Nanobody substitutions against a bacterial ubiquitin-like protein

The target was a bacterial ubiquitin-like domain-containing protein, possibly a single domain of a longer chain.

Target sequence: MGATRLRVLDISGSRATEVEAPDDVAINRVLTVLIERMNLPLNSPDGQLMSYKLHHRRSGRQLLDHQTLADVGVVDGDELRLQPEITAG

Starting nanobody (VHH): EVQLVESGGGLVQAGGSLRLSCAASGFISLNAVEGWYRQAPGKQRVVVASIDDDGNKDYANSVKGRFTISRDNAKNTVYLQMNSLKPEDTAVYYCARRKAGSSPEVASWGQGTQVTVSS

Computed backbone of the complex, before any changes:
């Protein structure tokens, strides 16, 4: 029911964006909004199609697309790292 | 907290144009709907235009075809392009952020910017 305030880190871990998200929304929806709002690229520099995953730094777990923040136990102040993946093939 | 700062208001002749800007600082709110509201003297604040996380836009009937909402995600800024202004558009314009869904309560308001359209 509540909202979680967390930080989303880029792949380098050096830039963080503060995000407030409902704890019952699916991770794939979180990613969709982040891609739009952070202007994340959809293609690698060599033109291959990319997707993104979120990695929960405190637990060490990758968040699955249909999970929610509550399912994984993400709490206020936690950090998620964006993990680009090549989806070709 | 999120801070919303409007700019671009002023005095303009009927038929003229203005572009309002709403710069946001702070965090990204997921499932947020950003919008422009206006309040004419002695009247209630009413929605003028909105844009959601997916980029879907909605407008009050009184401004369709004349006003355009847009968002620049790199600047975290929402714009309202107001063309063919009429004296009836005179109001204080506020940008606002609310959560999408069944409870459309506004979570954040800007300070407002005055738009005055003279005949």
């Amino acid at each position: 029911m509540g909202a979680t305030r967390l930080r989303v880190l880029d792949i380098s871990g050096s830039r963080a964006t503060e995000v407030e998200a409902p704890d019952d929304v699916a991770i794939n929806r979180v990613l969709t909004v982040l891609i739009e709002r952070m202007n994340l690229p959809l293609n690698s520099p060599d033109g291959q199609l990319m997707s993104y995953k979120l990695h929960h730094r405190r637990s060490g777990r990758q968040l699955l697309d249909h999970q929610t923040l509550a399912d994984v136990g993400v709490v206020d102040g936690d950090e998620l790292r964006l993990q680009p993946e090549i989806t070709a093939g | 907290e999120v801070q919303l700062v409007e700019s671009g208001g002023g005095l303009v002749q009927a038929g003229g144009s203005l572009r309002l800007s709403c710069a946001a600082s702070g965090f990204i709110s997921l499932n947020a709907v950003e919008g422009w509201y206006r309040q004419a003297p002695g009247k209630q604040r009413v929605v003028v235009a909105s844009i959601d996380d997916d980029g879907n836009k909605d407008y009050a009937n009184s401004v369709k075809g004349r006003f355009t909402i847009s968002r620049d995600n790199a600047k975290n800024t929402v714009y309202l392009q107001m063309n063919s202004l009429k004296p009836e558009d005179t109001a204080v314009y506020y940008c606002a952020r609310r959560k999408a869904g069944s409870s459309p309560e506004v979570a954040s308001w800007g300070q407002g910017t005055q738009v005055t359209v003279s005949s």

The target site comprised a strand surface (Arg5 and Thr17 to Pro22), a helical face (Arg29, Val30, Thr32, Val33, Glu36 and Arg37) and the loop residues Val25 and Asn39. Numbering runs sequentially along each chain and follows no antibody scheme. All structures and binding effects described here were computed, and none was measured. Each trial modified the working design, meaning the best one so far. Initially this was the starting nanobody, which could not be placed reliably on the target.

Trial 1 made F27Y, I28K and L30I in CDR1 and R97Q in CDR3. The original residues had no assignable contacts. The variant ranked lower and also lacked a reliable placement, leaving no structural explanation.

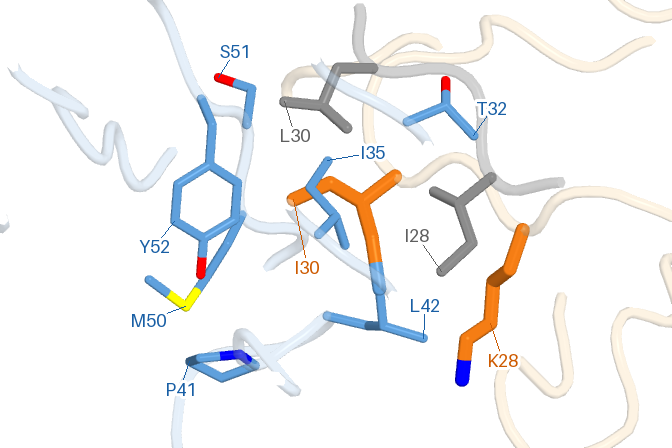
L30I and I28K near target Thr32, Ile35 and Tyr52, with the old binder laid onto the new pose (old side chains gray, new ones orange, target residues blue). Here and below, any dashes link polar atoms that lie close in one sampled model; the discussion ignores those that don't recur across predictions.

Trial 2 combined N31D and A32D in CDR1 with E105D and V106Y in CDR3, again at positions without known partners. Predicted binding was weaker. No clear binding mode emerged, and the substitutions were dropped.

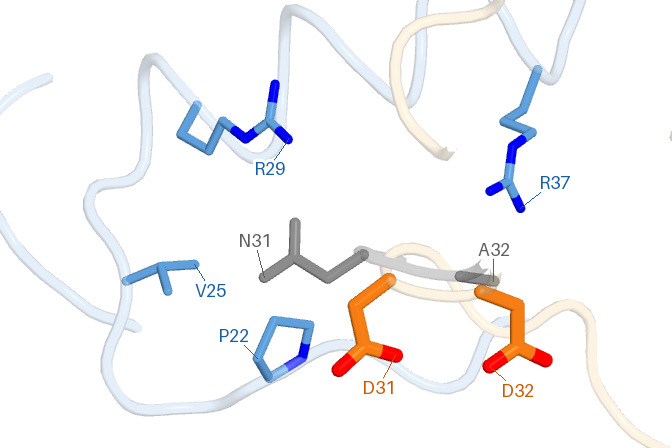
N31D and A32D with target Pro22, Val25, Arg29 and Arg37.

Trial 3 introduced F27H, S29Q and L30R in CDR1 and D53Y in CDR2 of the still unplaced nanobody. The calculation disfavored the set. The pose remained uncertain, and no single substitution could be blamed.

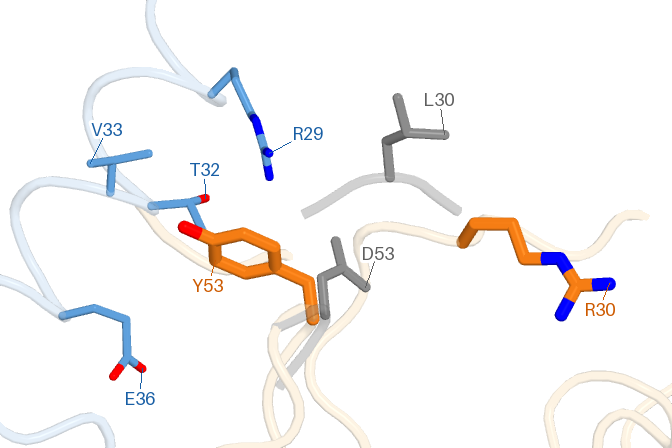
L30R and D53Y near target Arg29, Thr32, Val33 and Glu36, with the old binder laid onto the new pose.

Trial 4 paired S29K in CDR1 with D53N in CDR2, where neither old residue had a defined contact. The variant came out far ahead in the prediction and became the working design. It now had a well-defined pose. Binder Lys29 lay against target Glu20 in a salt bridge, while binder Asn53 rested on target Val33 and hydrogen-bonded to Arg37. A neutral amide was probably easier than a carboxylate to shield from water beside the nonpolar valine, and it could still accept a hydrogen bond from arginine.

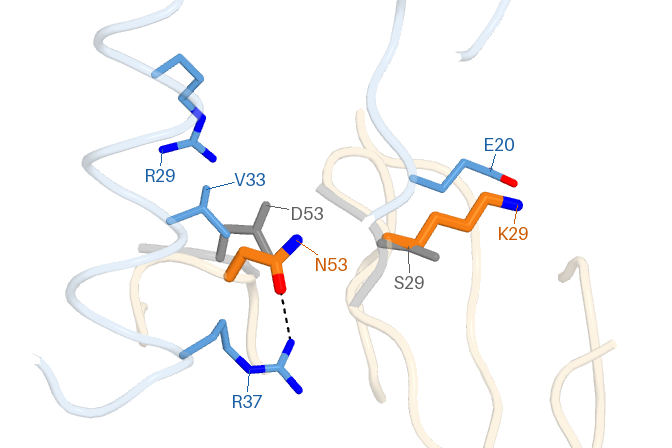
D53N and S29K with target Glu20, Arg29, Val33 and Arg37.

Trial 5 made the reversion K29S, removing the lysine paired with target Glu20. Predicted binding was about the same, and the working design kept Lys29. The serine hydrogen-bonded to Glu20, while binder Arg71 lost its salt bridge to target Glu36. Since this variant differed from the start only by D53N, that substitution appeared sufficient for the earlier gain.

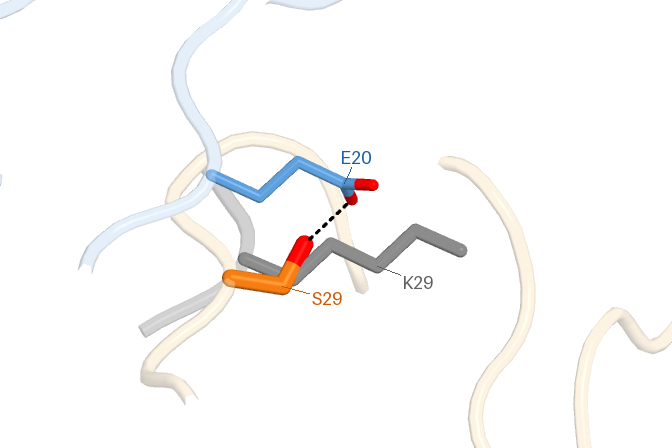
K29S beside target Glu20.

Trial 6 tested F27H in CDR1, where the phenylalanine had lain against target Arg5, Glu18 and Glu20. The substitution was favored by the calculation and carried forward. His27 contacted target Glu18 and hydrogen-bonded to it, so a polar ring may have suited this charged surface. The gain came even though binder Lys29 was left only grazing target Glu20 and binder Asn76 lost its hydrogen bond to target Arg37.

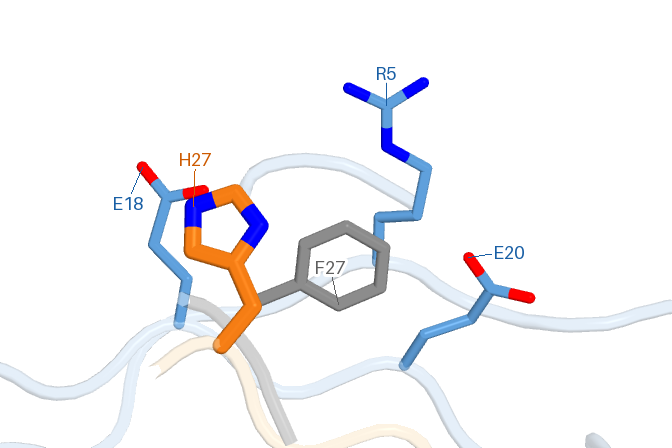
F27H with target Arg5, Glu18 and Glu20.

Trial 7 made K29V and L30A. Binder Lys29 had little contact with target Glu20, whereas Leu30 formed a backbone hydrogen bond with it and sat among target Ala21, Val25, Val30 and Val33. Predicted binding was far weaker, and the pose became unreliable. Alanine was probably too short to cover that hydrophobic patch, although the branched valine next door may also have contributed.

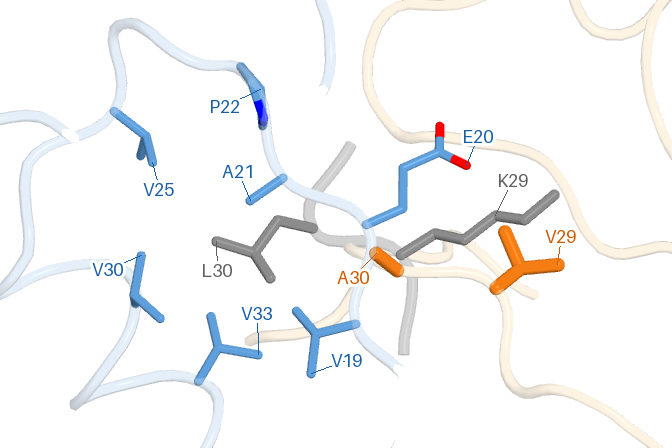
L30A and K29V laid onto the earlier pose, near target Glu20, Ala21, Val25, Val30 and Val33.

Trial 8 combined I28V, K29R, L30H and N53M. Binder Ile28 had touched target Thr17 and Arg37, with its backbone hydrogen-bonded to those of Glu18 and Glu20. Lys29 had brushed target Glu20, Leu30 had covered the hydrophobic patch, and Asn53 had met target Val33 and Arg37. The variant ranked far lower and could not be placed with confidence. A polar histidine on the patch and the loss of the Asn53 amide were both plausible causes, but neither was tested alone.

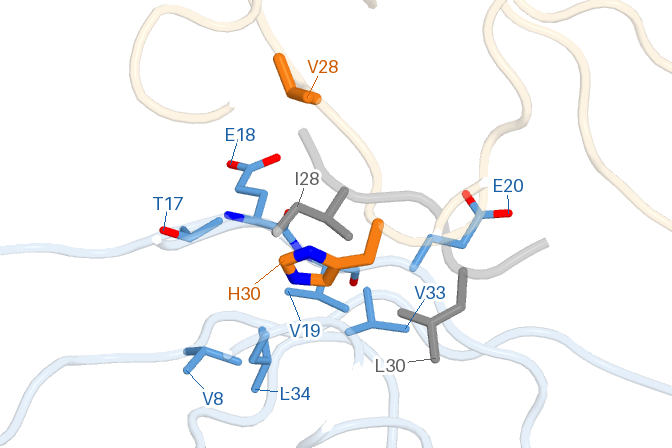
L30H and I28V laid onto the earlier pose, near target Thr17 to Glu20, Val33 and Leu34.

Trial 9 made K29Q alone, replacing a lysine in marginal contact with target Glu20. It was predicted to be severely damaging, and no dependable pose remained. The contacts did not explain this. Loss of charge was not a sufficient reason either, since serine had been tolerated here, albeit alongside Phe27.

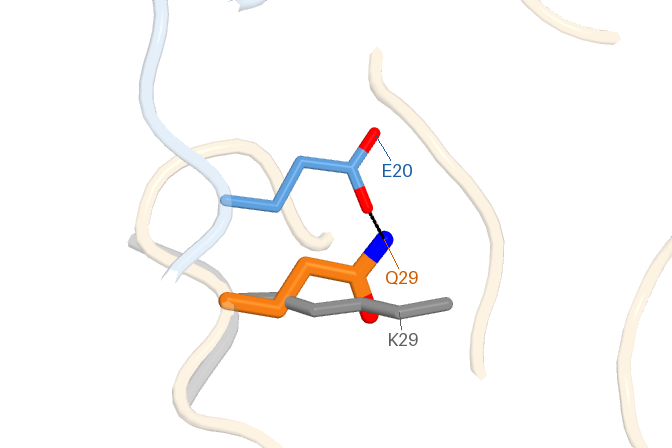
K29Q beside target Glu20.

Trial 10 paired H27F with N31D. Binder His27 had hydrogen-bonded to target Glu18, and Asn31 had only skimmed target Pro22. The variant came out about level in the prediction and was not adopted. Phe27 again spread over target Arg5, Glu18 and Glu20, and binder Lys29 and Asn76 regained their bonds to target Glu20 and Arg37, respectively. Asp31 settled against target Pro22 but brought a negative charge near Glu20, so gains and costs may have cancelled.

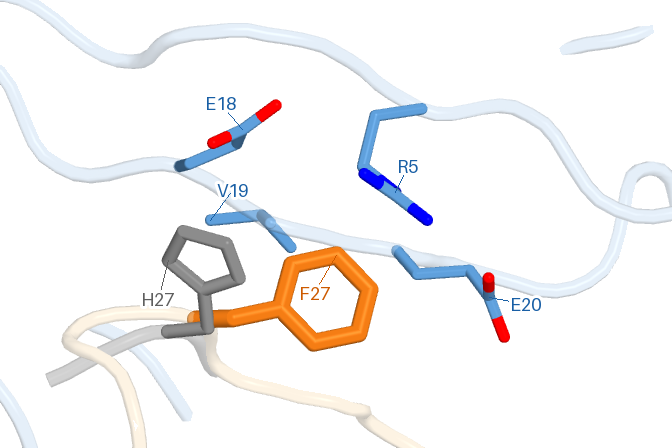
H27F with target Arg5, Glu18, Val19 and Glu20.

Trial 11 made I28N and N53K. The isoleucine had contacted target Thr17 and Arg37 while pairing with the strand, and the asparagine had engaged target Val33 and Arg37. The calculation strongly disfavored the pair and gave no trustworthy placement. Position 28 may have needed a nonpolar side chain, and a lysine at 53 could have been repelled by target Arg37 or Arg29.

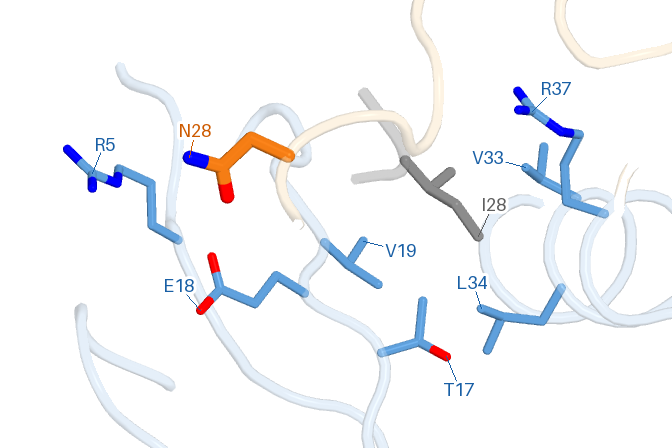
I28N laid onto the earlier pose, near target Thr17, Val19, Val33 and Arg37.

Trial 12 introduced H27R, I28F, E34Y and D54Q. Binder His27 and Ile28 had lain along the target strand, while Glu34 and Asp54 had formed salt bridges with target Arg37 and Arg29, respectively. The variant came out far behind in the prediction, though it kept a defined pose. Arg27 paired with target Glu18 but approached the like-charged Arg5. Phe28 retained the backbone bonds and leaned on target Val19, Val33 and Arg37. Tyr34 made no consistent contact, Gln54 met target Arg29 through a hydrogen bond, and Asn53 lost its hold on the helix. Weaker charge pairing, or displacement by the bulkier Phe28, may have outweighed the added contacts.

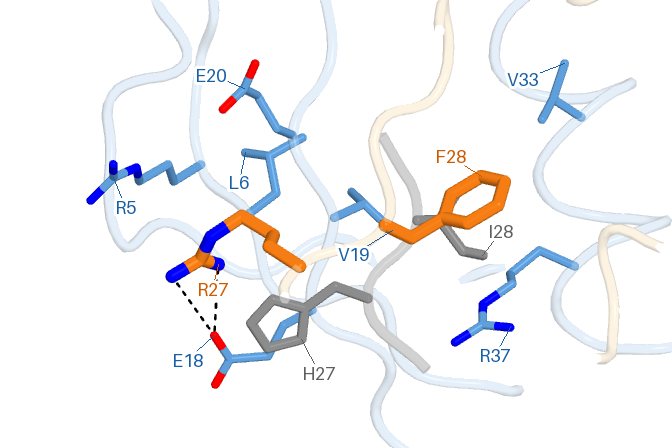
I28F and H27R with target Arg5, Glu18, Val19, Glu20, Val33 and Arg37.

Trial 13 made I28Q and L30W, replacing the aliphatic residues that had paired with the target strand and reached toward its helix. Predicted binding was much weaker, with no clear binding mode. Glutamine was possibly too polar for the space by target Thr17 and Arg37, and tryptophan too large for the valine patch.

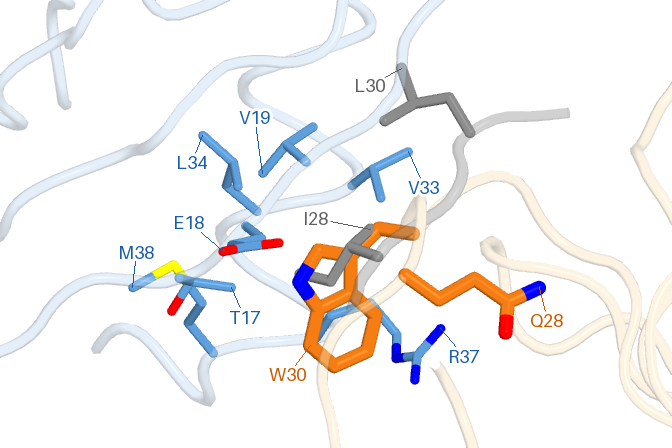
L30W and I28Q laid onto the earlier pose, near target Thr17, Val19, Val33, Leu34 and Arg37.

Trial 14 tested E34W alone, at the CDR1 glutamate that had formed a salt bridge with target Arg37. The variant ranked far lower, and its placement became uncertain. The likely cause was the loss of a countercharge for the arginine, the bulk of the indole ring, or both. Either would also fit the tyrosine-containing variant of trial 12.

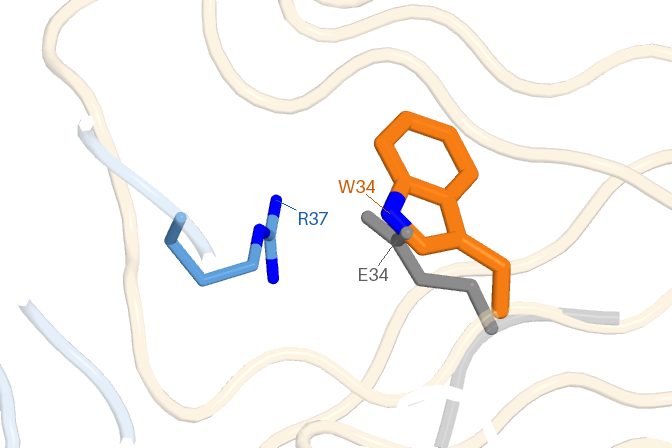
E34W laid onto the earlier pose, beside target Arg37.

Trial 15 combined H27F and N31D with R98K and V106Y in CDR3. Binder His27 had bonded to target Glu18 and Asn31 had lightly touched target Pro22, while Arg98 and Val106 had no persistent target contact. The set was predicted to be advantageous and became the working design. Phe27, Asp31, Lys29 and Asn76 made the same contacts as in trial 10, and neither Lys98 nor Tyr106 steadily touched the target. Because trial 10 had been neutral, the CDR3 pair appeared to supply the gain in this background. The effect may have been indirect, as binder Arg97 no longer sat near the like-charged target Arg37.

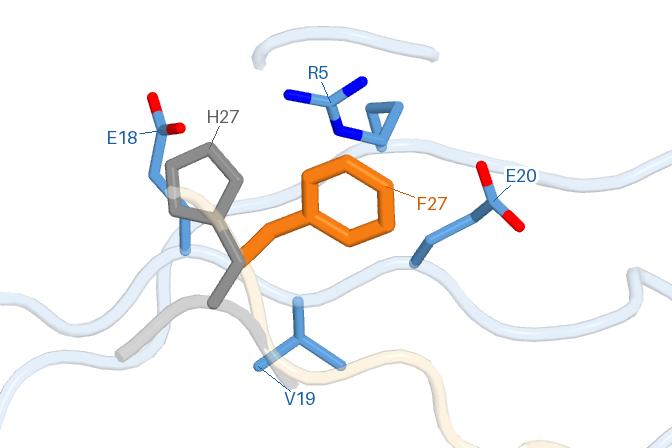
H27F with target Arg5, Glu18, Val19 and Glu20.

Trial 16 made K29N and N53Y. The lysine had formed a salt bridge with target Glu20, and the asparagine had touched target Val33 and hydrogen-bonded to Arg37. The variant fell far behind in the prediction and had no reliable pose. Tyrosine may have been too large to fit against the helix, but trial 9 suggested that an amide at position 29 could also have been responsible.

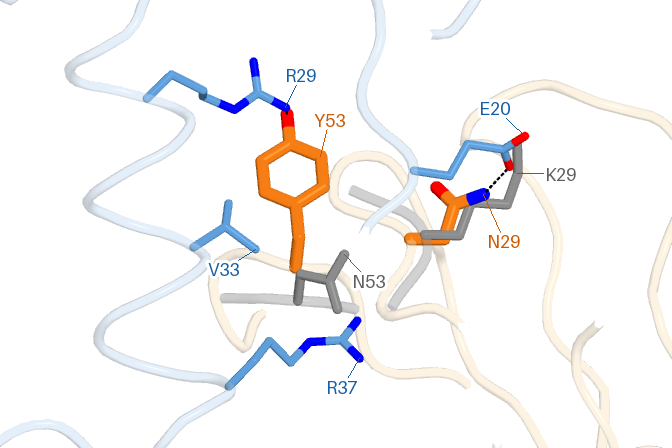
N53Y and K29N with target Glu20, Arg29, Val33 and Arg37.

The best design overall came from trial 15. It carried S29K, N31D, D53N, R98K and V106Y, with position 27 back at phenylalanine. Its interface was modelled with confidence, and its predicted binding was far stronger than that of the start.

Final sequence: EVQLVESGGGLVQAGGSLRLSCAASGFIKLDAVEGWYRQAPGKQRVVVASIDNDGNKDYANSVKGRFTISRDNAKNTVYLQMNSLKPEDTAVYYCARKKAGSSPEYASWGQGTQVTVSS

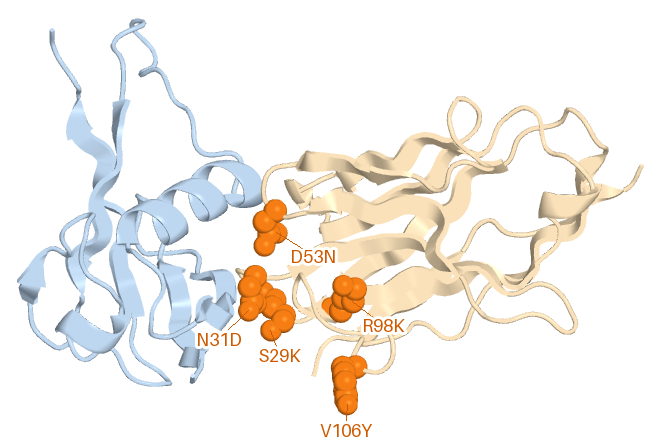
The final complex, with the target pale blue, the binder pale orange and side chains that differ from the start as orange spheres.

The predictions favored a binder whose CDR1 backbone paired with the target strand at Glu18 and Glu20, with medium-sized aliphatic side chains at Ile28 and Leu30, the latter covering the target's valine patch. Binder position 27 accepted phenylalanine or histidine. Position 29 accepted lysine or serine facing target Glu20, but not glutamine. Against the helix, the clearest preference was a small neutral amide, Asn53, meeting target Val33 and Arg37. Binder Asp54 supplied a countercharge for target Arg29. The framework also took part, with Glu1 pairing with target Arg5, and Arg71, Asn73 and Asn76 gathered around target Glu36 and Arg37.

The calculation disfavored every variant that replaced binder Ile28 or Leu30 or put a larger residue at 53, though these substitutions always came with others. It also favored keeping Glu34 over an aromatic residue, even though its salt bridge was not among the final contacts. Lys98 and Tyr106 were favored as a pair, possibly because they kept the binder's Arg97 away from the target's Arg37.